Designing a minibinder for a mixed-charge site on xanthine dehydrogenase

A surface that mixes acidic, basic and nonpolar groups poses a difficult chemical problem, because a side chain that complements one residue may repel its neighbour. The site considered here, on xanthine dehydrogenase from Actinomycetes, is such a surface: it consists mostly of loops in which arginines, aspartates and histidines lie among small hydrophobic patches. All structures and effects below are computed rather than measured, with each outcome resting on a model's assessment of the predicted interface.

The target sequence, which may be a single domain of the enzyme, is: MSHSHDEDPACAAAHGDAPPEETERRTLVAVFASPVADHLLRFGVELGFRPILLEPDPDRGLGGLPAGSVEVVREAGGHLDGTADVVVTDHHRAEIGPILRDVLRGPARWIGIMGSPRHEGPHVRALTELGVPPEEIARVHRPIGLNIGSRTPAEIAVATLAGLIADRNGRPGGFAH

The starting minibinder, of 63 residues, is: MIIEFFDAEDMVDFMRQNGLTGYTPDDMRARPDREELRLSNPYFTFVFRWDNGRPVAERELRR

Modelled complex:
Amino acid sequence: MSHSHDEDPACAAAHGDAPPEETERRTLVAVFASPVADHLLRFGVELGFRPILLEPDPDRGLGGLPAGSVEVVREAGGHLDGTADVVVTDHHRAEIGPILRDVLRGPARWIGIMGSPRHEGPHVRALTELGVPPEEIARVHRPIGLNIGSRTPAEIAVATLAGLIADRNGRPGGFAH
Amino acid sequence: MIIEFFDAEDMVDFMRQNGLTGYTPDDMRARPDREELRLSNPYFTFVFRWDNGRPVAERELRR
């Protein structure tokens, strides 16, 4: 046992056990094209997230970002990694159930859906009808974002990203600790 | 497609998420049944109305 560190730097890098890289990207997935998704991915790029739009409708895209600046996928399968924060930005789409079921089967770090806390989210019924167990459905966060009284899509995106950053850093968010 | 809302609050929350500001739940409650409110953002066009006491929106893709 010639080296008593428990890690070989070359081996650690190969297995993702290397020291944190300041340029390591964290994946941000907006599900469905929408005003919130546009702002979410635009602000996410500025914050260093790797942007993905998950949009099953080929006729939809983001109007606010240059072509090719955001990876667009039609389904979750194989496109998400363990760093992915997944945000459903249009809770009235029929595709919510199948998409979330597939996202839940994958490696995503965090999964959330927009919506009011005043009533049950539409994903609960959709996933239940697909046979997803309650404990898996409970992994989907709702409501999301910091409670800042958001009134615009841009403010919703800011609140969501601030909440995600706080969550990744193990912080409650806001000024109360 | 037709979207059904739980109440006026739900409809106005949807409006805000779509960048359609300047409406309160009371504004929407005051509208007569079937009276159409046509709005748009860069992604969609919407027709909001009451349909026999149910708040609904027709949403269509903008091209």

Each variant is made from, and compared with, the working design, meaning the best design up to that point.

The first variant, Q17N, is predicted to leave binding about the same. In the binder's first helix, Gln17 lies against target Met114 and Ile156. The shorter asparagine keeps Ile156 and exchanges the Met114 contact for hydrogen bonds to the backbone of target Arg151. The trade appears even, and Gln17 stays.

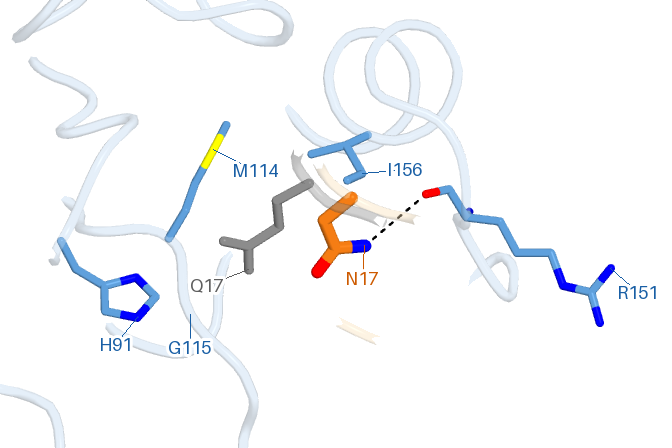
Q17N near target Met114, Arg151 and Ile156, with the old side chain in gray, the new one in orange and target residues in blue. Throughout, dashed lines are the polar contacts of just the one model drawn; the text follows the consensus of the predictions, so the two can differ.

Together, R16K and R59K are predicted to impair binding. Binder Arg16, in the first helix, sits near the like charge of target Arg151, while binder Arg59, on the fourth strand, forms a salt bridge with target Asp90 close to target Arg60. The lysine variant cannot be placed reliably and is set aside. Both charges are conserved, so side-chain shape or hydrogen bonding probably matters at one position at least.

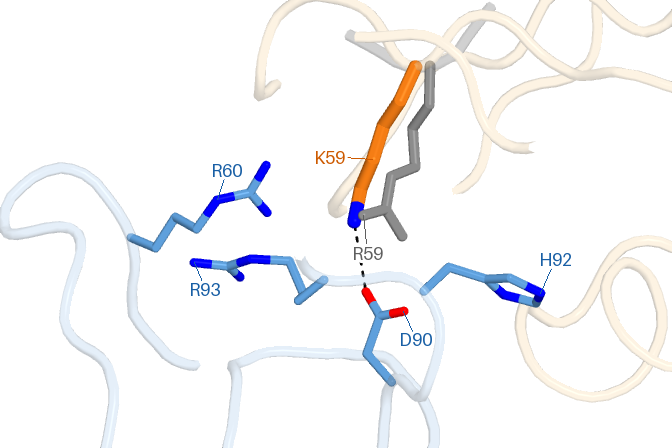
R59K with target Arg60, Asp90, His92 and Arg93.

For R16N with N18Q, the predicted effect is positive. Binder Asn16 rests against target Arg151 without the former repulsion, while position 18, in the same helix, only grazes target Pro35 and Pro153 before and after. Binder Thr21 now meets target Thr152, and binder Arg59 hydrogen-bonds to the backbone of target His92, although binder Tyr43 loses hydrogen bonds to target Asp38 and Gly63. Relief of repulsion is a plausible cause, but neither edit is tested alone. Both enter the working design.

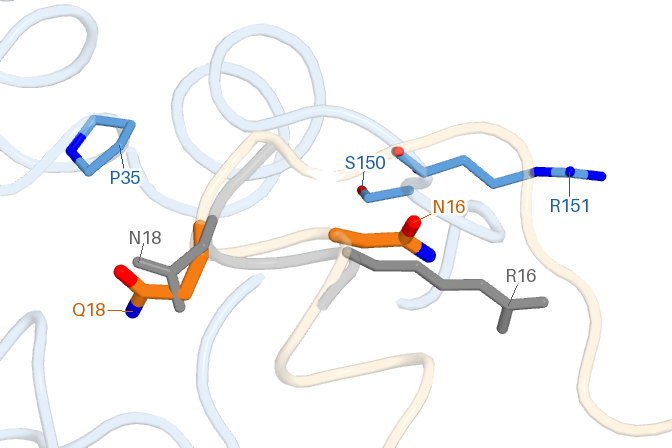
R16N and N18Q with target Pro35, Ser150 and Arg151.

R59F is predicted to be very harmful. The binder's arginine pairs with target Asp90 and both touches target His92 and bonds to its backbone. Phenylalanine offers bulk without charge or hydrogen bond donors, and the model finds no dependable arrangement for the complex. The arginine is retained.

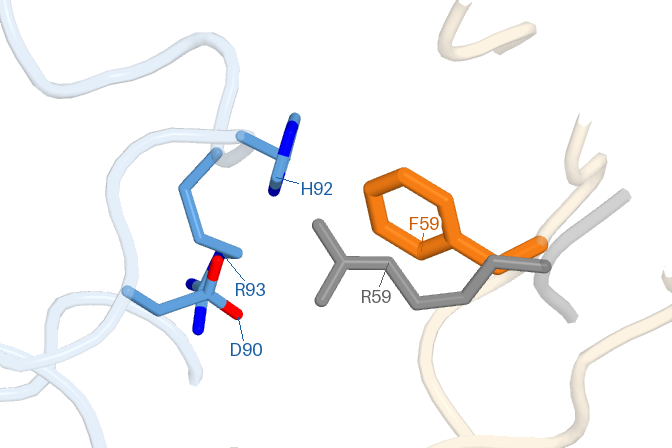
R59F with target Asp90, His92 and Arg93.

N16D is predicted to impair binding and is not kept. The aspartate preserves the contact with target Arg151 and adds a salt bridge to it, and binder Tyr43 gains contacts with target Asp38 and Leu62. However, binder Thr21 leaves target Thr152, and binder Arg59 loses its bond to the target His92 backbone. These losses may outweigh an attractive local charge pair.

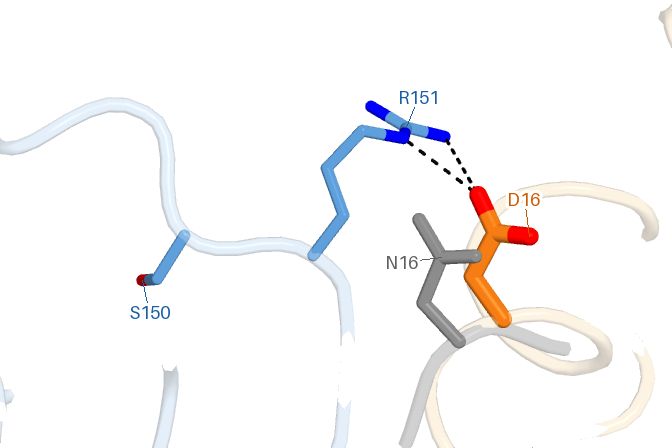
N16D with target Ser150 and Arg151.

The combination of F6V and Q18R has a strongly negative predicted effect. In the working design, the binder's loop residue Phe6 leans on target His119, and its Gln18 lies at the fringe of the interface near target Pro35. The variant gives no trustworthy complex, so the smaller side chain and the added charge cannot be weighed separately. Neither edit is carried forward.

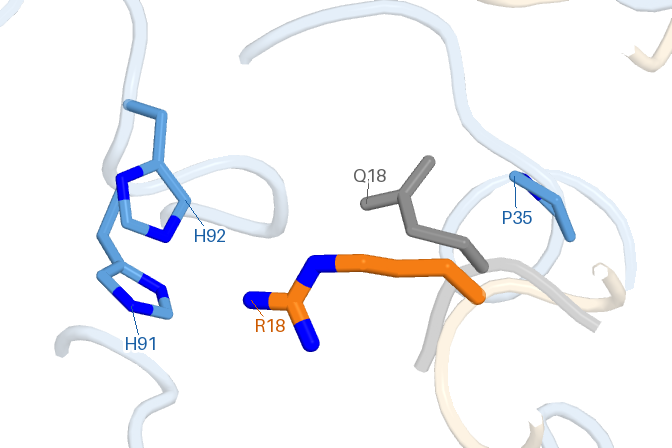
Q18R with target Pro35, His91 and His92.

F6T with N16Y is predicted to be harmless, though no better. Binder Thr6 gives up the contact with target His119, while Tyr16 lies against target Arg151 much as asparagine does. Binder Asp7, Phe14 and Thr21 lose contacts, but binder Asp13 and Gln17 gain a salt bridge and a backbone hydrogen bond, respectively, with target Arg151. Gains and losses may cancel, and the working design is unchanged.

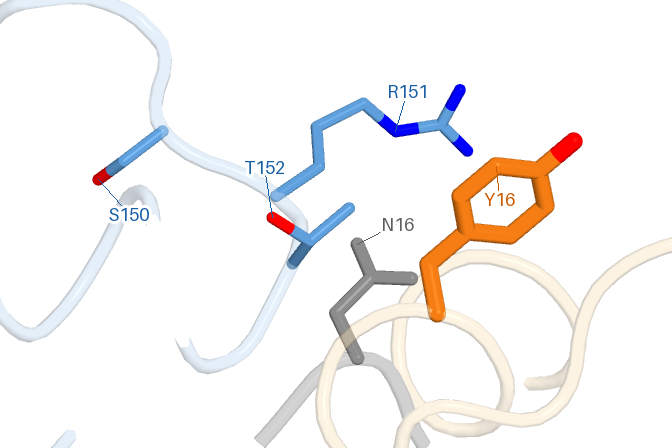
N16Y with target Ser150, Arg151 and Thr152.

The predicted effect of Y43I is neutral. From a binder loop, Tyr43 covers target Ala33, Ser34 and Pro35 and forms hydrogen bonds with target Ser34 and Arg60. Isoleucine lacks these bonds but fits against target Ala33, Ser34 and Gly63, which suggests that nonpolar contact suffices here. The tyrosine stays.

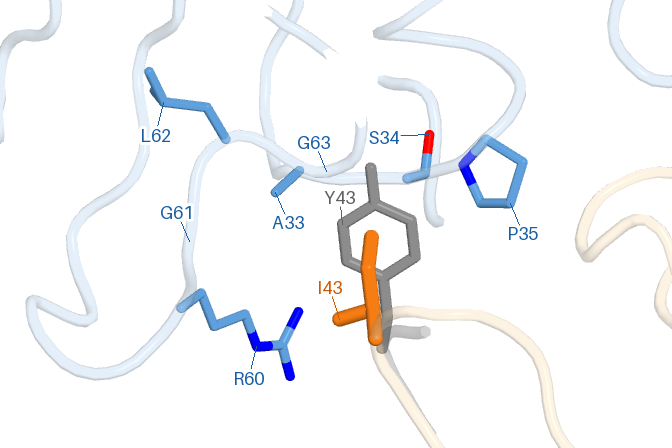
Y43I with target Ala33, Ser34, Pro35, Arg60 and Gly63.

Pairing I3L with R59E is predicted to impair binding greatly. On the binder's first strand, Leu3 touches target His92 as isoleucine does. Binder Glu59 forms a salt bridge with target Arg60, but it loses the arginine's contacts with target His92 and puts negative charge beside target Asp90. The charge reversal is the more obvious suspect, although this variant does not isolate it. Both edits are dropped.

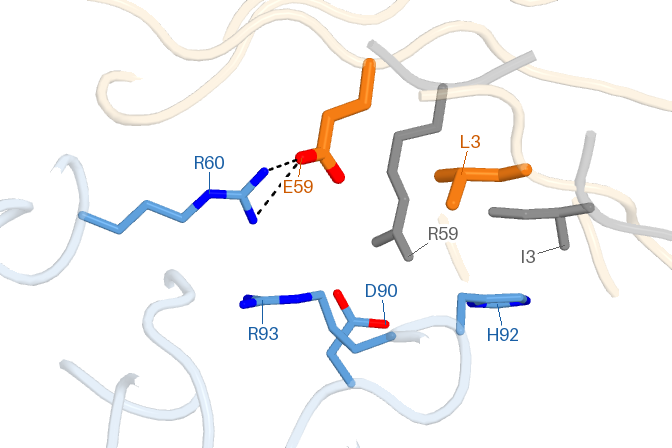
R59E and I3L with target Arg60, Asp90, His92 and Arg93.

R59T has a large negative predicted effect. Threonine makes no lasting contact with the target, so the links to target Asp90 and His92 disappear, and binder Gln17 also parts from target Ile156. The position seems to need the reach and charge of arginine, which remains in place.

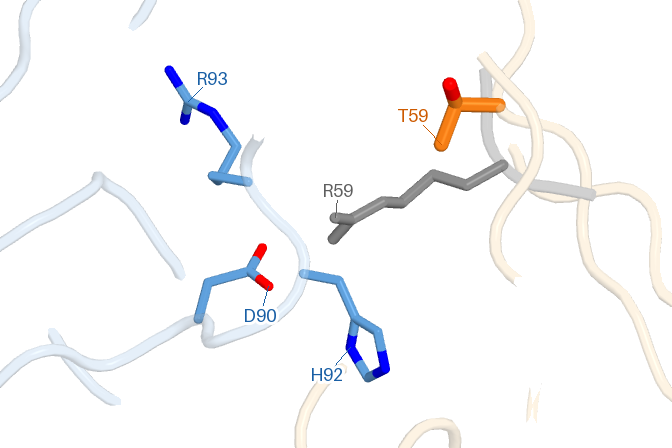
R59T with target Asp90, His92 and Arg93.

D7Q is predicted to be harmful. Asp7, in a binder loop, forms a salt bridge with target Arg118, whereas the neutral glutamine finds no stable partner. The binder shifts: its Tyr43 gains contacts, but its Phe6, Phe14 and Thr21 lose target His119, His92 and Thr152, respectively. The salt bridge may help to orient the binder, and Asp7 is kept.

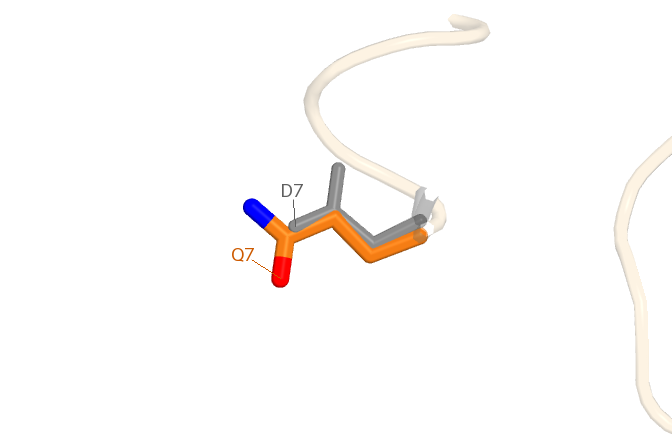
D7Q, with the old binder laid onto the new pose and no target residue close enough to draw.

R34G is predicted to improve binding and joins the working design. Neither arginine nor glycine at this binder loop position contacts the target consistently, and the only addition is a contact between binder Tyr43 and target Gly63. The contacts do not explain the gain, though altered loop geometry or reduced positive charge could contribute.

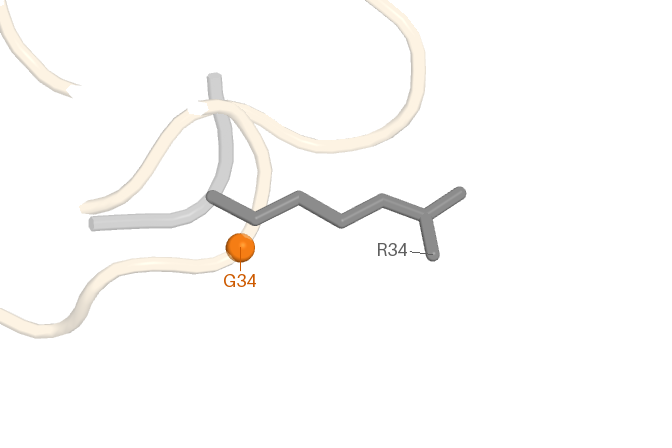
R34G, with no target residue close enough to draw.

With Q17T, predicted binding hardly changes. Binder Gln17 lies against target Met114 and Ile156, whereas threonine only brushes Ile156 and nearby nonpolar target residues. Binder Gln18 gains a hydrogen bond to target Asp90 as binder Arg59 loses its bond to the target His92 backbone. Position 17 again tolerates a shorter polar residue, but the edit is not adopted.

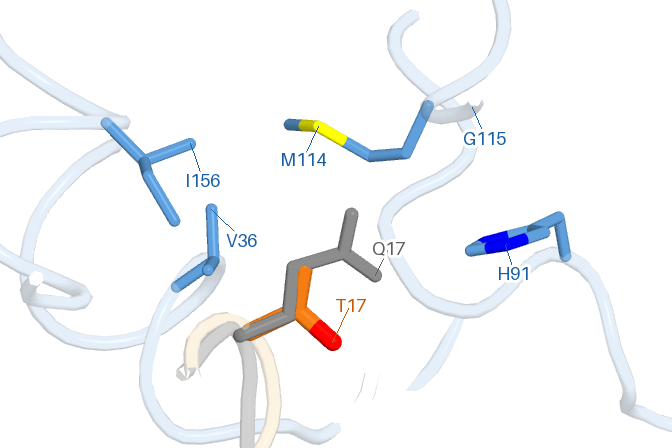
Q17T with target Val36, Met114 and Ile156.

On its own, I3L is predicted to impair binding. Both isomers contact target His92, so the contacts leave the result unexplained. The β-branched isoleucine may suit the strand better or fit the ring more closely, and it is retained. Leucine may therefore also have contributed to the earlier loss alongside R59E.

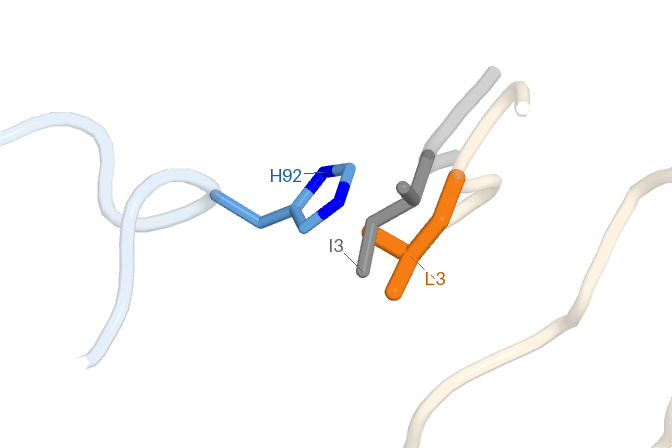
I3L with target His92.

F44D is predicted to be helpful. On the binder's third strand, Phe44 rests against target Arg60, and aspartate replaces that contact with a salt bridge. Binder Tyr43 also gains a hydrogen bond to the backbone of target Gly64. There are apparent costs: the new carboxylate is near target Asp90, and binder Arg59 now lies close to target Arg60 and loses its bond to the target His92 backbone. The new pairing presumably outweighs them, and the edit is carried forward.

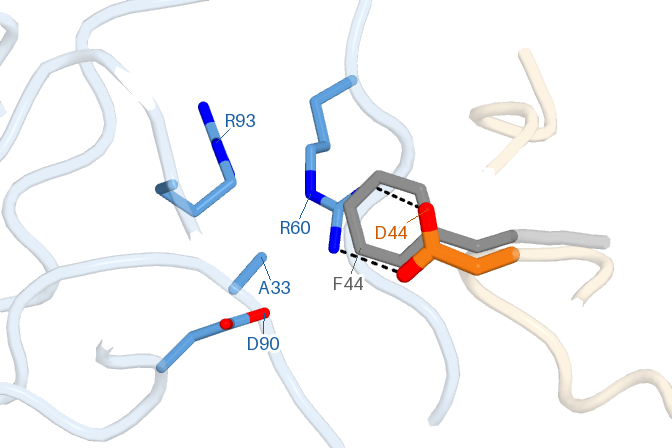
F44D with target Ala33, Arg60, Asp90 and Arg93.

For D7Y with N16G, the predicted effect is negative. Binder Tyr7 only skims target Arg118 where aspartate forms a salt bridge, and Gly16 has no side chain to lay against target Arg151. Binder Asp10 and Asp13 take up salt bridges with these arginines, but binder Thr21 and Leu61 lose contacts. The result agrees with D7Q, although either edit could be responsible, and neither is kept.

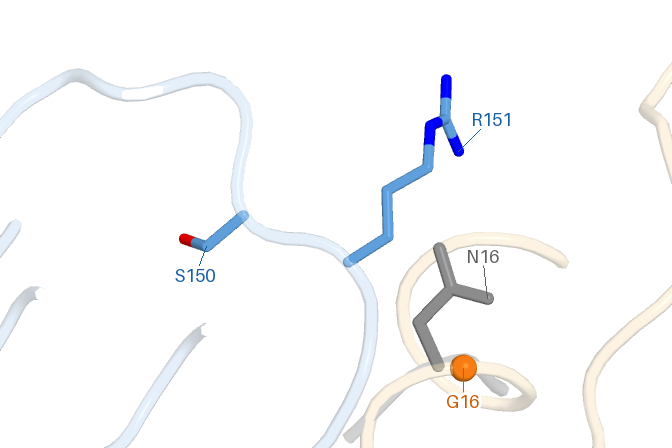
N16G with target Ser150 and Arg151.

D10A with R62S is predicted to make little difference. Alanine removes the hydrogen bond from Asp10, in the binder's first helix, to target His119, while serine ends a marginal contact between the binder's terminal loop and target Gly61. Binder Gln18 gains a hydrogen bond to target Asp90, perhaps offsetting this and further losses at binder Gln17 and Tyr43. The working design stands.

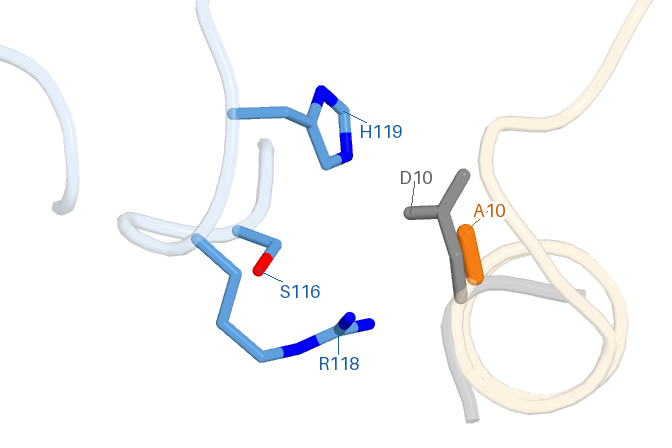
D10A with target Ser116, Arg118 and His119.

The best design overall carries R16N, N18Q, R34G and F44D. Its interface is modelled with confidence, and it is predicted to bind far better than the start.

Its sequence is: MIIEFFDAEDMVDFMNQQGLTGYTPDDMRARPDGEELRLSNPYDTFVFRWDNGRPVAERELRR

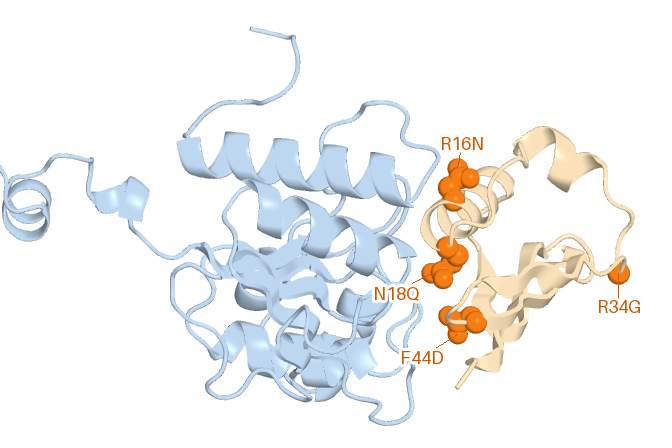
The whole final complex, with the target in pale blue, the binder in pale orange and the side chains changed by R16N, N18Q, R34G and F44D as orange spheres.

For this target, the predictions favor charges matched to particular partners: binder Arg59 facing target Asp90, and aspartates at binder positions 7 and 44 facing target Arg118 and Arg60. Around these, they favor isoleucine at binder position 3 against target His92, tyrosine or isoleucine at 43 over target Ala33 and Ser34, and a neutral side chain such as asparagine at 16 beside target Arg151. Glycine is preferred to arginine at binder position 34, for unclear reasons, while positions 10, 17 and 62 appear tolerant. Binder Phe14 on target His92 and binder Arg63 paired with target Asp59 also belong to the modelled interface but remain untested. The predictions argue against leucine at binder position 3, a charge at 16 or removal of the acid at 7, and most strongly against replacing the binder's Arg59.